# Antibody Fv mutations against the LpdD-like chaperone-like domain-containing protein

Target, a bacterial LpdD-like chaperone-like domain-containing protein: MKEYHTIIAENSKYQIELKAFCCDTDYSVTICGGTHYHVGAVAFGYAKMETDNLPGHKATVSVICGFGHRDDEVARWAARYLATELKCNVSVTAGVHIGNASHDELNVLMENCREACRKLVLQISDEKSKLS

Starting Fv (numbered sequentially along each chain; HC and LC mark heavy- and light-chain residues, and unmarked residues are the target's): VH: QVQLVQSGAEVKKPGASVKVSCKASGYTFTSHIIHWVRQAPGQGLEWMGWILPKAGYTNYAQKFQGRVTMTRDTSISTAYMELSRLRSDDTAVYYCARLSYDPSNYLKTSLDYWGQGTLVTVSS VL: DIQMTQSPSSLSASVGDRVTITCRASQSIDDYLNWYQQKPGKAPKLLIYAASTLQSGVPSRFSGSGSGTDFTLTISSLQPEDFATYYCQQTNLGPWTFGQGTKVEIK

All structures and binding effects here are a model's predictions, presumably reasonable but not measured.

## Mutant 1

HC L52Y, HC Y106V and LC N92M replaced residues that touched, respectively, Tyr14, Asp104 and Val108; His103, Leu106 and Asn107; and Trp77 and Arg114. Predicted affinity was essentially unchanged. HC Tyr52 added a hydrogen bond to Asp104, perhaps offsetting the side-chain hydrogen bonds lost at the other two positions. Their backbone bonds to Asn107 and Arg114 survived.

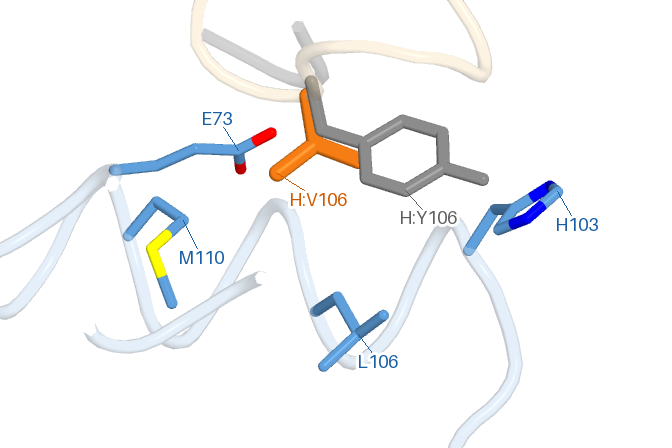
HC Y106V, with the old side chain gray, the new one orange, and target Glu73, His103, Leu106 and Met110 blue. In every panel, a dashed line is a polar contact in that particular model; only those that persist from model to model count as bonds in the text.

## Mutant 2

HC L52I reshaped the leucine lying against Tyr14, Asp104 and Val108. Predicted affinity fell sharply, and the Fv could not be placed reliably. Since tyrosine had been tolerated in mutant 1, the likely problem was isoleucine's branching next to the backbone rather than its size.

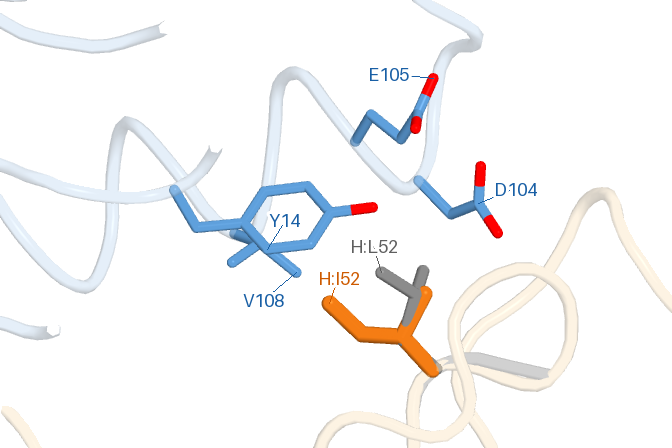
HC L52I laid onto the reference pose, with Tyr14, Asp104, Glu105 and Val108.

## Mutant 3

HC S104T altered a serine that grazed Glu73, and LC T91S a threonine whose backbone hydrogen-bonded to Arg114. The mutant came out level with the reference in the prediction. HC Thr104 made no lasting contact and LC Ser91 kept the bond, suggesting that neither original side chain contributed much.

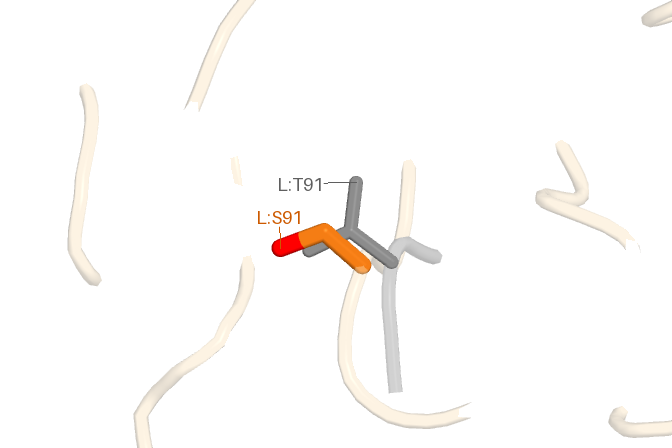
LC T91S, with no target residue near enough to draw.

## Mutant 4

HC T109L changed a marginal neighbour of Asn107, while LC N92Y replaced the asparagine hydrogen-bonded to Trp77 and Arg114. The result was a large predicted loss. HC Leu109 stayed peripheral, and LC Tyr92 lay against Trp77 and Tyr81 without those bonds. Its ring may have disrupted the backbone bond to Arg114 that flexible methionine preserved, though neither mutation was tested alone.

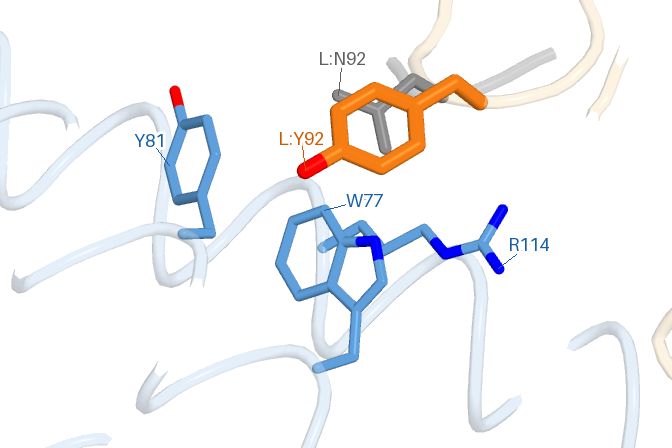
LC N92Y with Trp77, Tyr81 and Arg114.

## Mutant 5

HC N105G changed a residue skimming Glu73, LC Y32M a ring against Trp77, and LC L93G a leucine among Trp77, Tyr81, Arg114 and Arg118. Together they were predicted to destabilize the complex severely. No reliable pose emerged to explain why, although two new glycines could have loosened the loops and cost nonpolar contact.

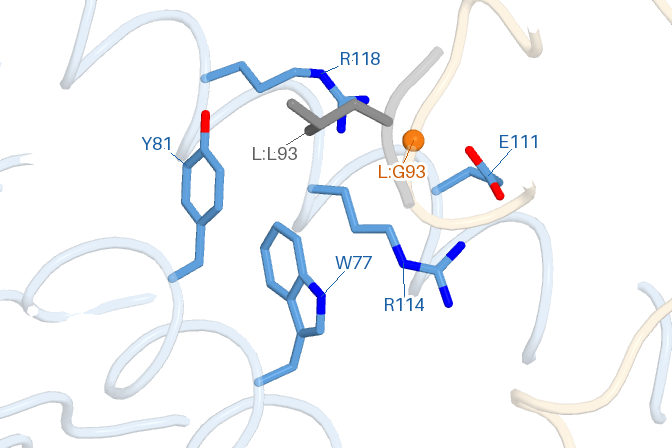
LC L93G with Trp77, Tyr81, Glu111, Arg114 and Arg118.

## Mutant 6

HC Y106F removed the hydroxyl from a tyrosine contacting His103, Leu106 and Asn107, and LC L93Y enlarged the leucine beside Trp77 and Tyr81. Predicted affinity was lower. HC Phe106 now met Arg70 and Glu73 and lost its backbone bond to Asn107, which valine had kept. LC Tyr93 left Trp77, and HC Leu107 left Arg114. Either mutation could have been responsible.

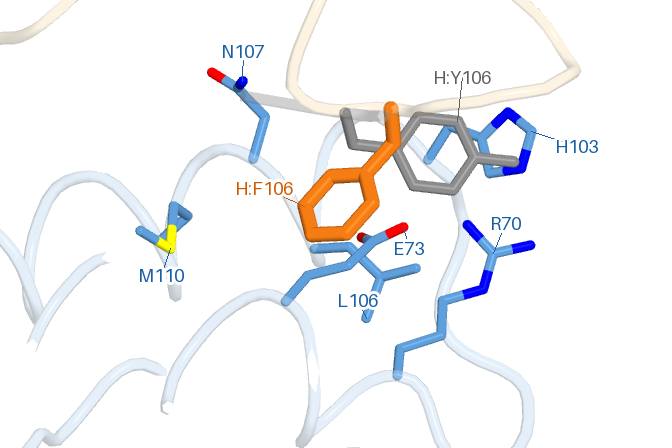
HC Y106F with Arg70, Glu73, His103, Leu106, Asn107 and Met110.

## Mutant 7

LC T91S, now alone, trimmed the threonine whose backbone bonded to Arg114. Predicted affinity held steady. The bond persisted, so the methyl group appeared dispensable.

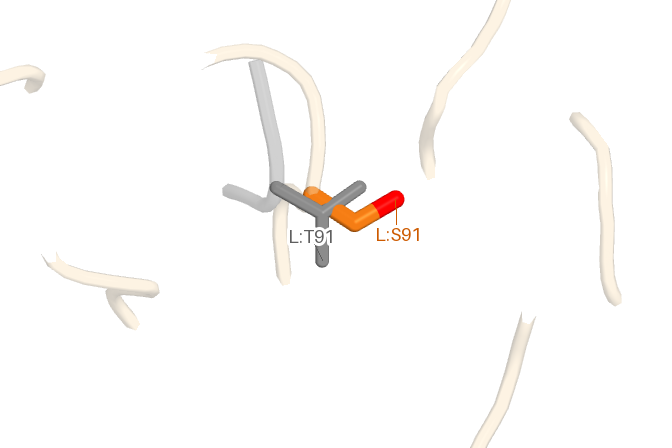
LC T91S, with no target residue within drawing distance.

## Mutant 8

HC K54L replaced the lysine salt-bridged to Glu105. There was no clear predicted gain or loss. Leucine still touched Glu105, while HC His32, HC Ile33 and HC Tyr101 gained hydrogen bonds to Asp104. Either the bridge was worth little or these bonds compensated.

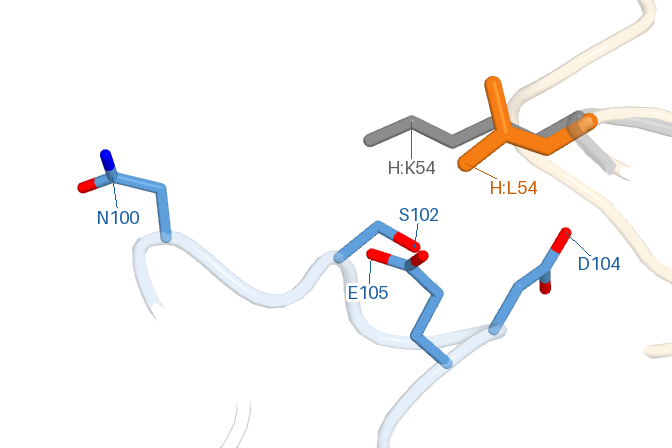
HC K54L with Asn100, Ser102, Asp104 and Glu105.

## Mutant 9

HC S31D and LC W96F changed residues that only brushed Asp104 and Glu111, respectively. The pair came out ahead in the prediction and replaced the starting design as the reference. HC Asp31 remained marginal, but LC Phe96 settled against Glu111, which also gained a hydrogen bond from HC Trp50. The backbones of HC His32 and HC Ile33 bonded to Asp104. The smaller ring may have allowed a closer fit, but its effect was not isolated.

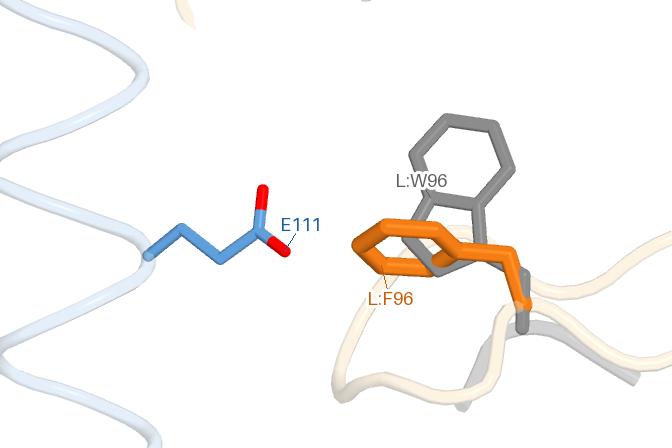
LC W96F with Glu111.

## Mutant 10

LC G94S added a side chain where the backbone hydrogen-bonded to Arg118. Predicted affinity rose, and the mutation joined the reference. Serine kept that bond, and neighbouring LC Leu93 regained contact with Trp77. Being less flexible than glycine, serine plausibly steadied the loop.

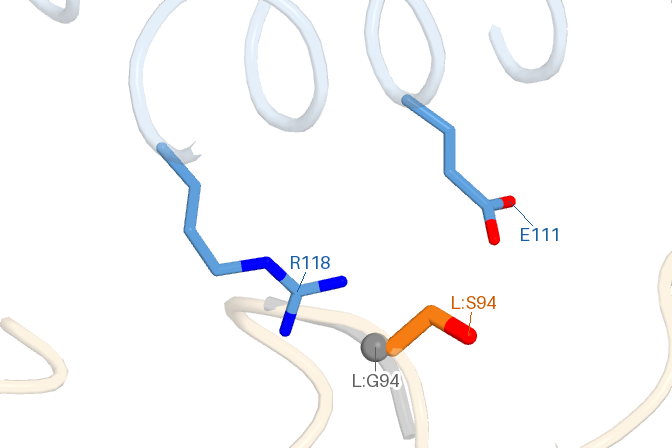
LC G94S with Glu111 and Arg118.

## Mutant 11

HC I33L changed a contact with Asp104, HC W50R a ring against Val108 and Glu111, and HC L99K a residue without a consistent target partner. A predicted gain followed, and all three entered the reference. HC Arg50 formed a salt bridge with Glu111 and HC Lys99 with Asp104, while HC Leu33 extended to Asn107 and Val108. Positive charge probably suited this acidic helix, though each mutation's share was unresolved.

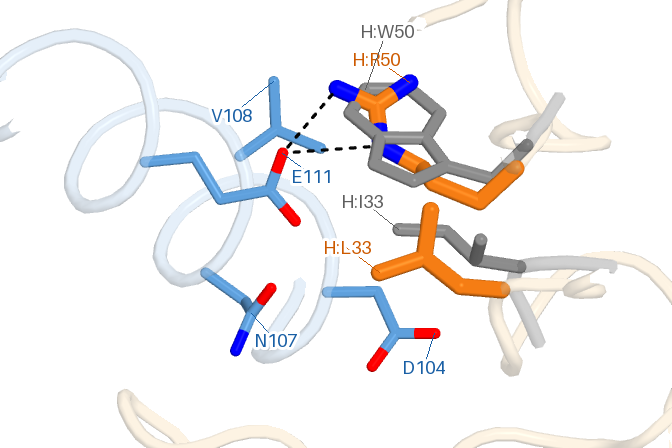
HC I33L and HC W50R with Asp104, Asn107, Val108 and Glu111.

## Mutant 12

HC L33S shortened the leucine spanning Asp104, Asn107 and Val108, and LC D30G removed an aspartate that touched Trp77 and paired with Arg76 and Arg80. The mutant came out far behind in the prediction. HC Ser33 kept only its backbone bond to Asp104, and LC Gly30 disengaged. Lost nonpolar contact, lost salt bridges or both were the likely cause.

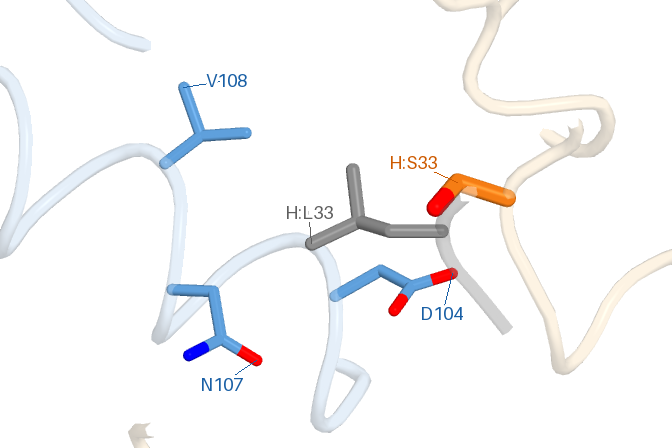
HC L33S with Asp104, Asn107 and Val108.

## Mutant 13

HC L52I again altered the leucine against Tyr14, Asp104 and Val108, while HC L107V shortened one touching Glu73, Leu106 and Met110. Predicted affinity was much lower. The pose shifted, HC Ile52 lost Asp104, and HC Val107 retained only Met110 and its backbone bond to Asn107. Given mutant 2, HC L52I may have sufficed, leaving valine's cost uncertain.

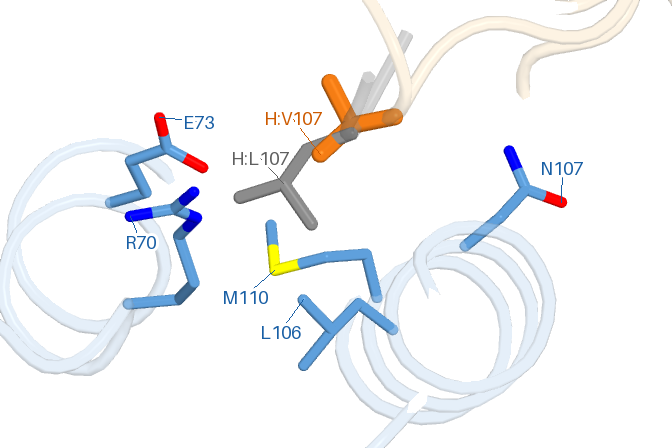
HC L107V with Arg70, Glu73, Leu106, Asn107 and Met110.

## Mutant 14

LC F96P replaced the ring resting on Glu111. Predicted affinity fell steeply. Proline lost that contact, and hydrogen bonds from HC Leu33 to Asp104 and HC Tyr57 to Asn112 vanished too. Phenylalanine may have helped seat both chains, or proline may have distorted the loop.

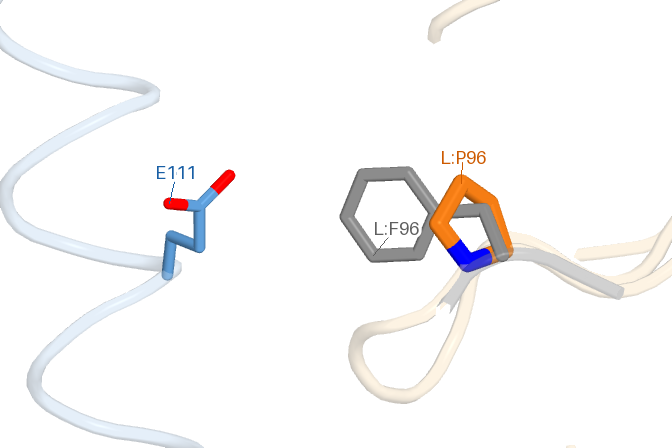
LC F96P with Glu111.

## The final design and what the target wants

Mutant 11 was the best overall, with predicted affinity far higher than at the start. It carried HC S31D, I33L, W50R and L99K, plus LC G94S and W96F.

Final Fv: VH: QVQLVQSGAEVKKPGASVKVSCKASGYTFTDHLIHWVRQAPGQGLEWMGRILPKAGYTNYAQKFQGRVTMTRDTSISTAYMELSRLRSDDTAVYYCARKSYDPSNYLKTSLDYWGQGTLVTVSS VL: DIQMTQSPSSLSASVGDRVTITCRASQSIDDYLNWYQQKPGKAPKLLIYAASTLQSGVPSRFSGSGSGTDFTLTISSLQPEDFATYYCQQTNLSPFTFGQGTKVEIK

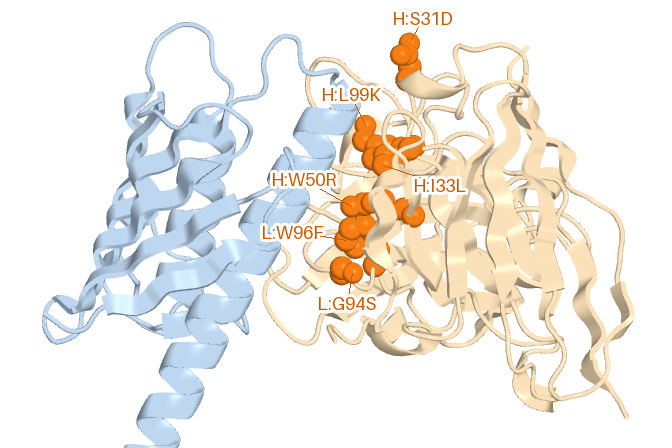
The final complex, with the target pale blue, the Fv pale orange and mutated side chains as orange spheres.

The predictions favored matching charges: HC Arg50 and HC Lys99 opposite Glu111 and Asp104, and LC Asp30 opposite Arg76 and Arg80. They also favored leucines at HC 33 and HC 52 near Val108, at HC 107 near Met110, and at LC 93 near Tyr81. Most of this evidence came from combined mutations. Single mutations supported leucine at HC 52, serine at LC 94 and phenylalanine at LC 96.

HC 54 and LC 91 tolerated the substitutions tried. Elsewhere, the predictions favored preserving backbone bonds to Asn107 and Arg114 and avoiding isoleucine at HC 52 and proline at LC 96. Less certainly, they argued against tyrosine at LC 92 or LC 93 and against shrinking the interface leucines.